Mutations at the interface of a nanobody designed against a Romboutsia pyridoxamine 5'-phosphate oxidase protein

The target, a pyridoxamine 5'-phosphate oxidase protein from Romboutsia, had the sequence: MENIINNQKSLMISSLNENKLPEISYAPFVMIDKDIYLYLSKAASHYYNLTNDKNCSVMIIEDEKDSKTIFARKRVSFECEATKLENADEAIYNKFDEVHDPSMMMVLKTLDFDIFKLNIKSGRLVKGFGQAFDINIKNKEFELIQVKEINHKGK

The starting binder, a nanobody (VHH), had the sequence: EVQLVESGGGLVKPGGSLRLSCAASGFTVSKYVTAWFRQAPGKEREFVSAINWDGRTQYADSVKGRFTISRDNAKNSLYLQMNSLRAEDTAVYYCARFGKLDKYIGFFDDIYWGQGTLVTVSS

Computed backbone of the complex, before any changes:
Amino acid sequence: MENIINNQKSLMISSLNENKLPEISYAPFVMIDKDIYLYLSKAASHYYNLTNDKNCSVMIIEDEKDSKTIFARKRVSFECEATKLENADEAIYNKFDEVHDPSMMMVLKTLDFDIFKLNIKSGRLVKGFGQAFDINIKNKEFELIQVKEINHKGK
Amino acid sequence: EVQLVESGGGLVKPGGSLRLSCAASGFTVSKYVTAWFRQAPGKEREFVSAINWDGRTQYADSVKGRFTISRDNAKNSLYLQMNSLRAEDTAVYYCARFGKLDKYIGFFDDIYWGQGTLVTVSS
């Protein structure tokens, strides 16, 4: 699971617009202590979608060209609750500088961006063919529970 | 059509001052995020300072308190006032215009760079 997350610098976001219709977008992210942090622009619709309805789903997925088979593409999905942070901890900004281009991050700091924390409620991990796991949060740790799959031998 | 032309570079002694100018054409400076970057020999291009349409600024820690970014909307120009110059400030300085924020993908995809102006800080 760590390899999938650590090999990607952006994620796909599913959010609800003001008409309760789904919208898809993406954003740069960092992970700290089992929480996801996004840096979202006030010019983008997903900023307002997540402000108005905290429920969202995200996917971190390996590049298609790096996948051995499209049917077992390595990925993780999370069901999340979004919270806009009014005064984000400097450690979050430092993590963004570590993961992303710090020169470009400095340019973004001139703009109306805010940090959104995604609190992970549950998820699903696919590590390969026949390897699917439900993700629960227990005691601030990921708990992986093997999913019964119709199409494979017990995973 | 978009052009950025830097000027004002030169040789200056440590502790001296220099003012860089960036004349913009093909766009209105006050409607975009504009910035100064620099590249020293053998190093990657690094952020120096930026200013957005509201006048909000950012500075690299290494220049904070010594450098001041500004713009003149009437002359459609961006400036960098550099005071208390040090040898480590020696670099080619570039001005840049970033893309419109209303299309997030375009903000970093549509960066326009000037040709650069050399600043040398040496005894």

Residues are numbered sequentially along each chain, not by an antibody scheme. All structures and outcomes described here were predicted by computation, and none was measured.

The site centred on a largely hydrophobic target helix running from Ser103 to Thr110, and on the loop residues Leu111 and Asp112 that follow it. The binder's framework residues Phe37 and Phe47 lay against this helix, CDR1 touched target Leu111, and CDR2 formed hydrogen bonds to the backbone at the helix end. CDR3 set aromatic rings against the helix and reached across to target Tyr26, on a strand, and Ala43, in a loop.

1. Predicted affinity after mutating Asn52 to Leu stood far below that of the starting design. In CDR2, Asn52 had rested against target Thr110 and hydrogen-bonded to its backbone, whereas the variant could not be placed reliably on the target. Leucine is similar in size but has no polar group, so it probably left that backbone without a partner.

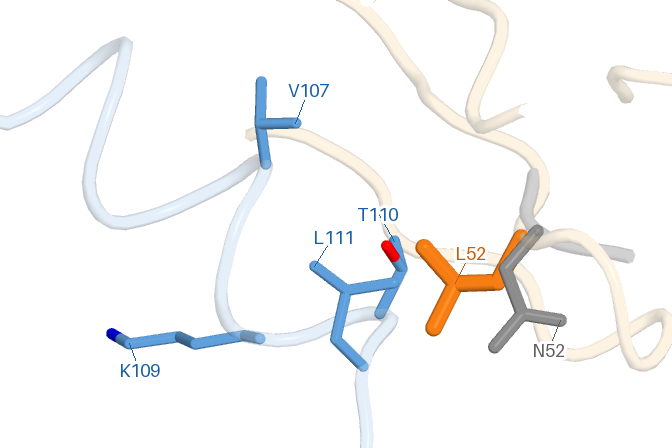
Asn52 to Leu, laid onto the earlier pose, with the old side chain in gray, the new one in orange and target Val107, Lys109, Thr110 and Leu111 in blue. Only one of the repeated predictions is pictured each time, with dashes for its possible hydrogen bonds; only those that persist from model to model count as bonds in the text.

2. Introducing Asn52 to Leu together with Phe108 to Trp was predicted to lower binding sharply. Phe108, in CDR3, had contacted target Met104 and Leu108, but no dependable complex emerged for the variant. Since Leu52 was already damaging alone, the result showed only that tryptophan did not rescue it.

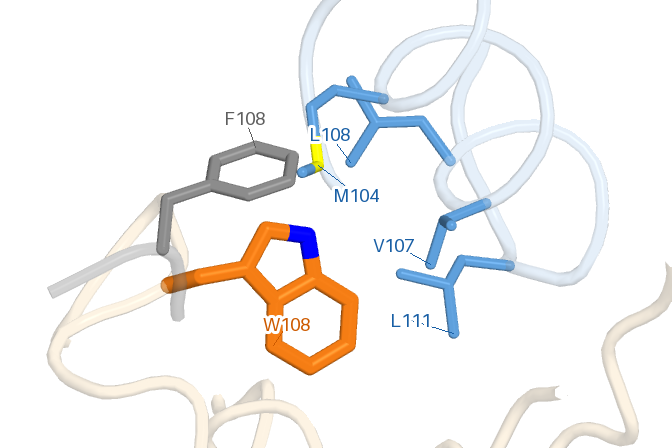
Phe108 to Trp, laid onto the earlier pose, beside target Met104, Val107, Leu108 and Leu111.

3. After Trp53 to Ile and Asp102 to Tyr, the binder was expected to bind about as before. Trp53 in CDR2 had leaned on target Leu111, and Asp102 in CDR3 had only grazed target Ala43. Neither replacement kept a consistent contact, which suggested that these positions contributed little. The mutations were not carried forward.

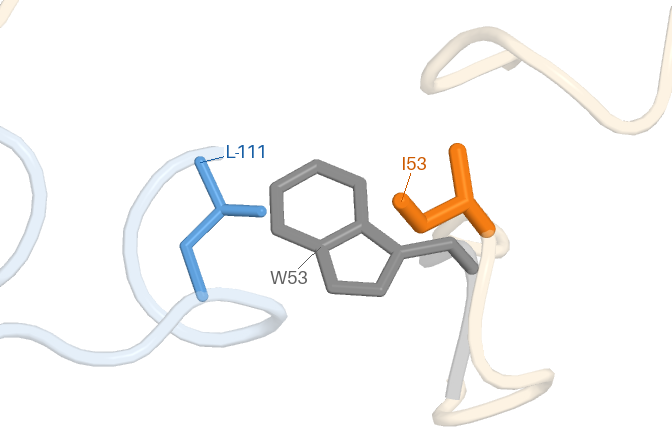
Trp53 to Ile beside target Leu111.

4. Computed affinity after Val33 to Ile and Asn52 to Ser stood roughly level with that of the starting design, which was retained. In CDR1, the larger Ile33 kept the contact with target Leu111 and added Val107, while binder Phe107 left those residues for target Pro28. Ser52 preserved the hydrogen bond to the backbone of target Thr110, so a small hydroxyl could apparently stand in for the amide.

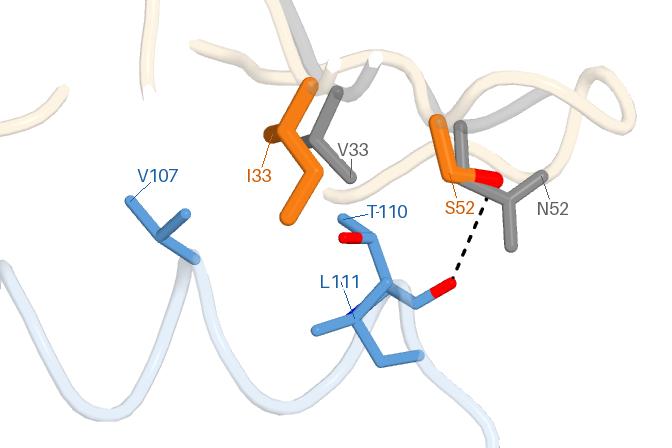
Val33 to Ile and Asn52 to Ser with target Val107, Thr110 and Leu111.

5. Introducing Arg56 to Tyr and Phe98 to Ser greatly lowered predicted binding. Arg56 in CDR2 had formed a salt bridge with target Asp112 and a hydrogen bond to the backbone of target Leu111, and Phe98 in CDR3 had covered target Met104 and Val107. The variant had no well-defined binding mode. Loss of the charge, of the hydrophobic ring or of both could have been responsible.

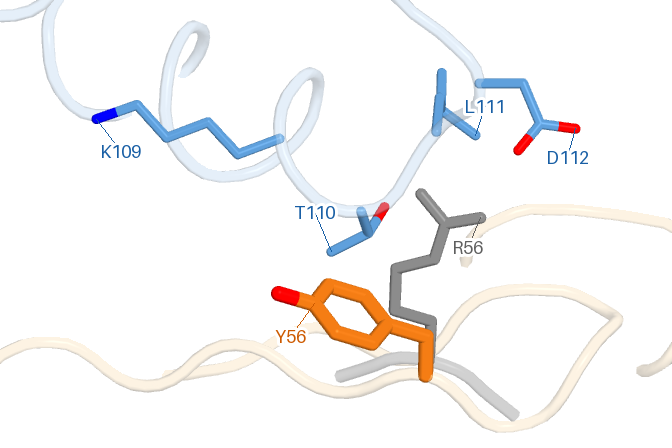
Arg56 to Tyr near target Lys109, Thr110, Leu111 and Asp112.

6. After Phe107 to Asn and Ile111 to Phe, both in CDR3, the modelled binder held on about as before, and neither mutation was kept. Phe107 had touched target Val107, Leu108 and Leu111, whereas Asn107 lay against target Tyr26 and hydrogen-bonded to it. Phe111 settled onto target Met104, which the isoleucine had only brushed, while binder Phe37 lost that methionine. The gains and losses may have cancelled.

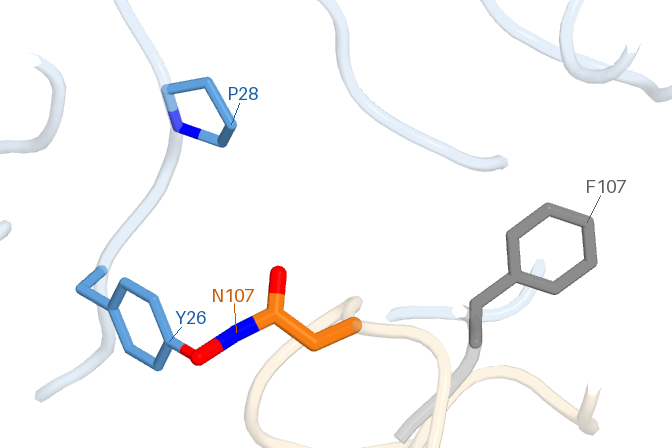
Phe107 to Asn, with the old binder laid onto the new pose, beside target Tyr26 and Pro28.

7. Predicted affinity after Phe98 to Lys and Asp102 to Glu fell far below that of the best design so far, and the binder's placement became uncertain. Asp102 had scarcely reached the target, so the likelier cause was a charged lysine replacing the ring on hydrophobic target Met104 and Val107, although the two mutations were not separated.

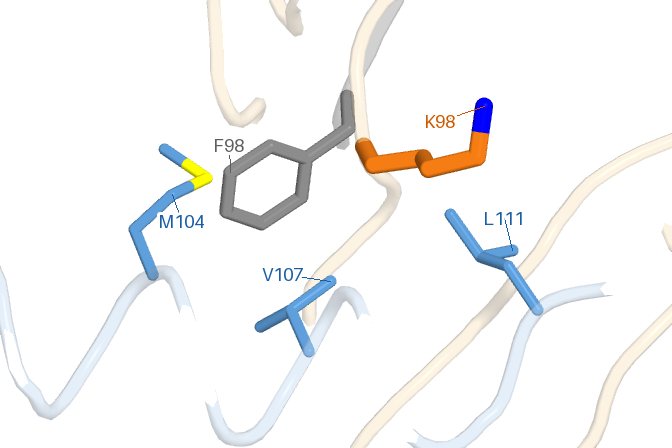
Phe98 to Lys with target Met104, Val107 and Leu111.

8. Introducing Asn52 to Gln and Arg56 to Phe was predicted to weaken binding severely, and gave no trustworthy complex. Glutamine keeps the amide but may be too long to present it to the backbone of target Thr110. Phenylalanine can reproduce neither the arginine's hydrogen bond nor its salt bridge with target Asp112. Either change might have sufficed.

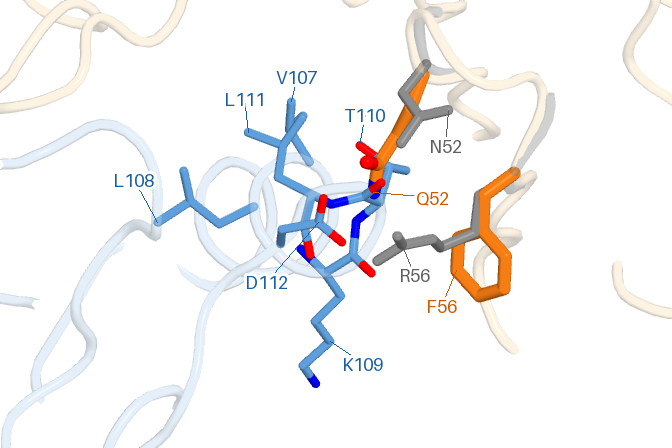
Asn52 to Gln and Arg56 to Phe, laid onto the earlier pose, along target residues Val107 through Asp112.

9. After Phe98 to Leu alone, the binder was expected to bind far more loosely. The ring had lain across target Met104 and Val107, and with leucine no convincing arrangement was found. Hydrophobic character alone thus seemed insufficient, and the position probably needed the reach and flat face of an aromatic ring.

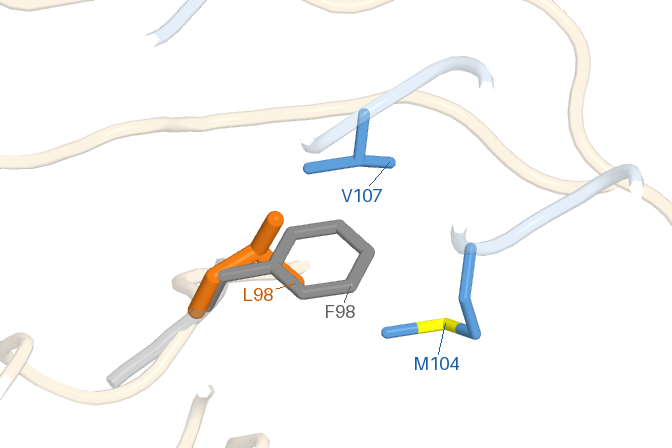
Phe98 to Leu beside target Met104 and Val107.

10. Computed affinity after Phe98 to Tyr and Phe107 to Leu stood above that of the starting design, making this variant the best design so far. Tyr98 kept a ring on target Met104 and Val107, while Leu107 gave up the phenylalanine's contacts around the helix for target Pro28. Binder Lys103 gained a backbone-to-backbone hydrogen bond with target Ser45 and binder Gln58 reached target Met106, although binder Phe37 lost target Met104 and Val107. The smaller leucine may have let CDR3 settle differently, but this variant alone could not assign the credit.

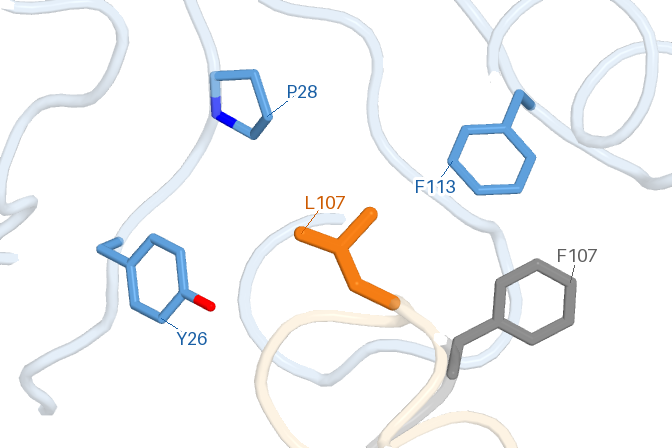
Phe107 to Leu, with the old binder laid onto the new pose, near target Tyr26, Pro28 and Phe113.

11. Introducing Asn52 to Ser and Ile105 to Asn into that design raised predicted binding, and both were carried forward. Ser52 held the hydrogen bond to target Thr110 but no longer touched target Leu111. In CDR3, Asn105 retained the isoleucine's contact with target Tyr26 and its main-chain hydrogen bond to target His46. It also reached target Ser25 and hydrogen-bonded to the backbone of target Tyr26. An amide suits exposed strand backbone, which plausibly helped, though the serine may have contributed too.

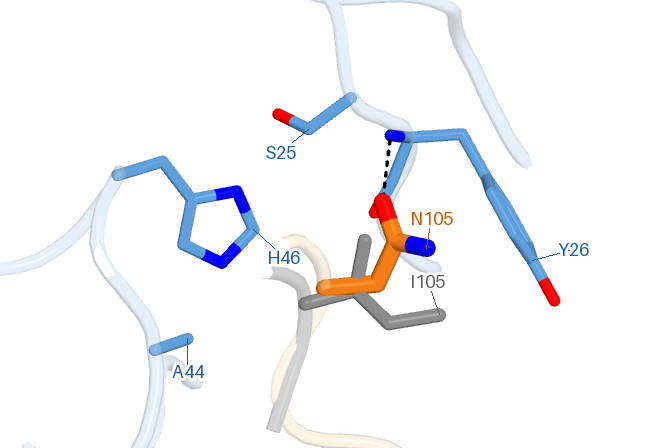
Ile105 to Asn among target Ser25, Tyr26, Ala44 and His46.

12. After Asn105 to Phe, the binder was predicted to bind more loosely, so asparagine stayed. The ring still lay against target Ser25 and Tyr26, but the hydrogen bonds to target Tyr26 and His46 disappeared. Polar pairing therefore appeared to matter more here than hydrophobic bulk.

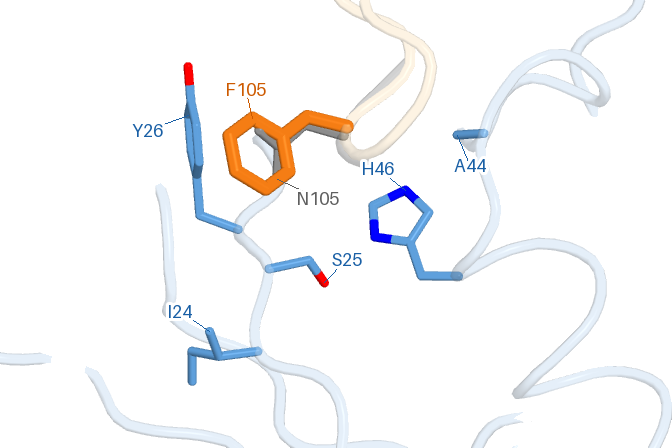
Asn105 to Phe among target Ile24, Ser25, Tyr26, Ala44 and His46.

13. Modelled affinity after Tyr98 to Phe stood above that of the best design so far, and this return to the starting residue was kept. Both rings contacted target Met104 and Val107. Elsewhere, binder Phe37 regained target Val107 and binder Arg56 ceased to rest on target Thr110. The hydroxyl was perhaps costly to bury against a nonpolar surface. By inference, the gain in variant 10 had come from Leu107.

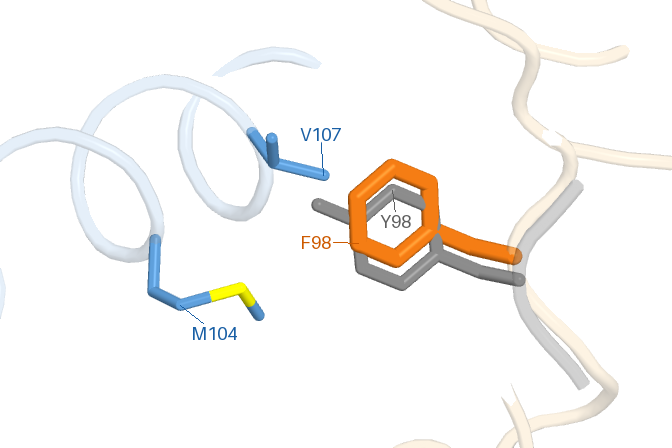
Tyr98 to Phe beside target Met104 and Val107.

14. Introducing Tyr104 to Leu and Gly106 to Asn lowered predicted binding steeply. In CDR3, Tyr104 had skimmed target Ser25 and Ala44 through His46, and Gly106 had just reached target Ser41, Ala44 and Phe113. Neither replacement made a lasting contact. Nearby, binder Asn105 lost its hydrogen bond to target Tyr26, binder Leu107 left that tyrosine, and binder Leu101 left target Leu111. One or both original residues probably maintained the shape of the loop.

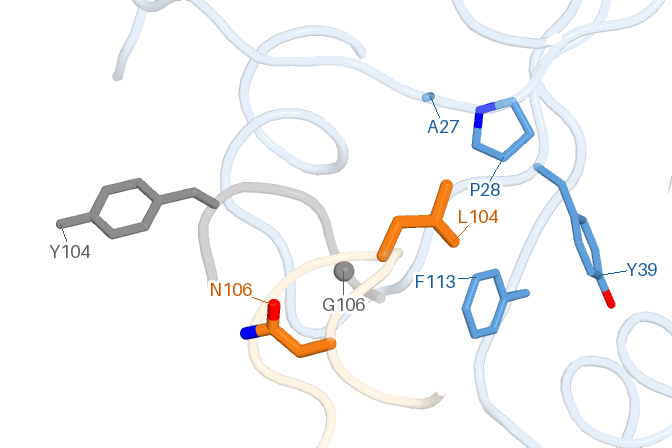
Tyr104 to Leu and Gly106 to Asn, with the old binder laid onto the new pose, near target Ala27, Pro28, Tyr39 and Phe113.

15. After Ser52 to Thr and Leu101 to Phe, the binder was expected to bind much more weakly. Thr52 still touched target Thr110 but lacked the hydrogen bond, perhaps because its added methyl group turned the hydroxyl away. In CDR3, Phe101 kept target Ala43 and exchanged target Leu111 for Ser41 and Phe113. Binder Gln58 and Phe108 also lost target Lys109 and Met104, respectively. Either mutation could have loosened the fit along the helix.

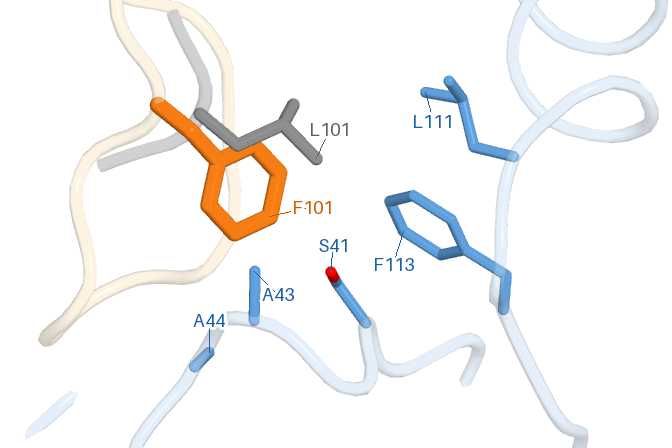
Leu101 to Phe among target Ser41, Ala43, Ala44, Leu111 and Phe113.

16. Predicted affinity after Ala50 to Leu and Gly106 to Glu lay far below that of the best design so far. Ala50 in CDR2 had been just within reach of target Thr110, and Gly106 had likewise made only glancing contacts. The variant could not be positioned with any certainty, possibly because one or both sites lacked room for a larger side chain.

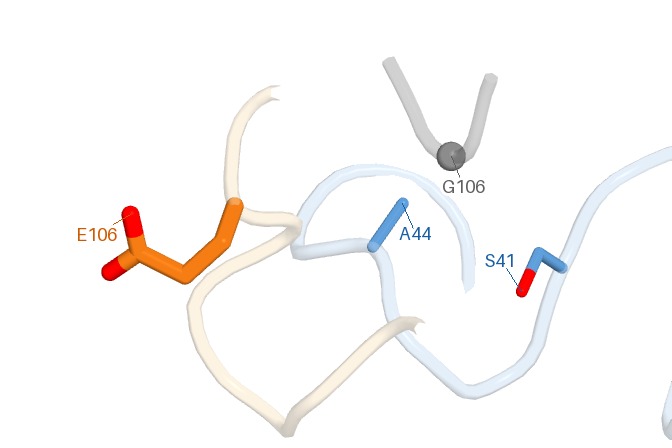
Gly106 to Glu, laid onto the earlier pose, beside target Ser41 and Ala44.

17. Introducing Ser52 to Phe and Leu101 to Glu was predicted to reduce binding greatly, and left no reliable structure of the complex. Phenylalanine could not supply the serine's hydrogen bond to target Thr110, and glutamate would have put a charge where leucine had met target Ala43 and Leu111. Both were plausible causes.

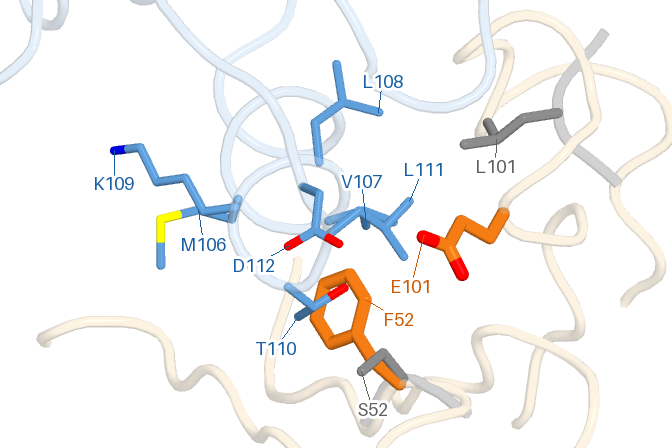
Ser52 to Phe and Leu101 to Glu, laid onto the earlier pose, along target residues Met106 through Asp112.

The best design overall was variant 13, which differed from the start by Asn52 to Ser, Ile105 to Asn and Phe107 to Leu. Its interface was modelled with confidence, and its predicted binding was far better than that of the starting design.

Its sequence was: EVQLVESGGGLVKPGGSLRLSCAASGFTVSKYVTAWFRQAPGKEREFVSAISWDGRTQYADSVKGRFTISRDNAKNSLYLQMNSLRAEDTAVYYCARFGKLDKYNGLFDDIYWGQGTLVTVSS

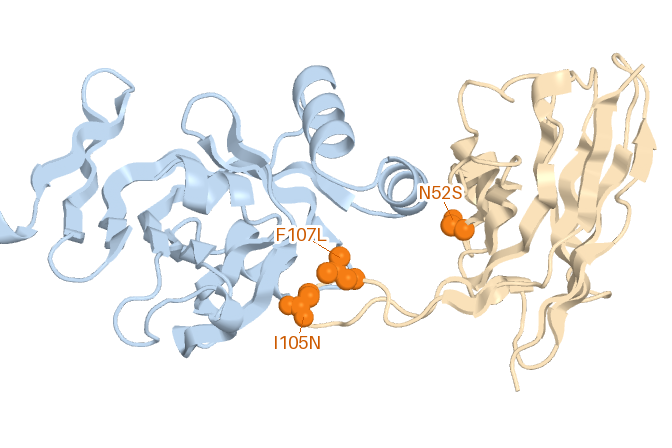
The whole final complex, with the target in pale blue, the binder in pale orange and the side chains that differ from the start as orange spheres.

Taken together, the predictions favored a binder that covered the target's Met104, Val107, Leu108 and Leu111 with hydrophobic side chains and hydrogen-bonded to the backbone on either side of that patch. On the binder, position 98 called for an aromatic ring, with phenylalanine preferred to tyrosine and leucine inadequate. Position 52 suited a short hydrogen-bond donor, serine or asparagine, facing target Thr110, and position 105 suited an asparagine facing the backbone of target Tyr26. Position 107 was more tolerant, with leucine near target Pro28 the apparent preference. Binder Phe47, Leu101 and Phe108 supplied further hydrophobic cover and binder Arg56 paired with target Asp112, although none was varied alone.

The predictions argued against hydrophobic residues at binder position 52, loss of the ring at 98 and phenylalanine at 105. Less certainly, because the mutations came in pairs, they also disfavored glutamine or threonine at 52, aromatic replacements for Arg56, bulk or charge at 101, and changes to Ala50, Tyr104 or Gly106, which made little contact themselves but may have allowed their neighbours to fit.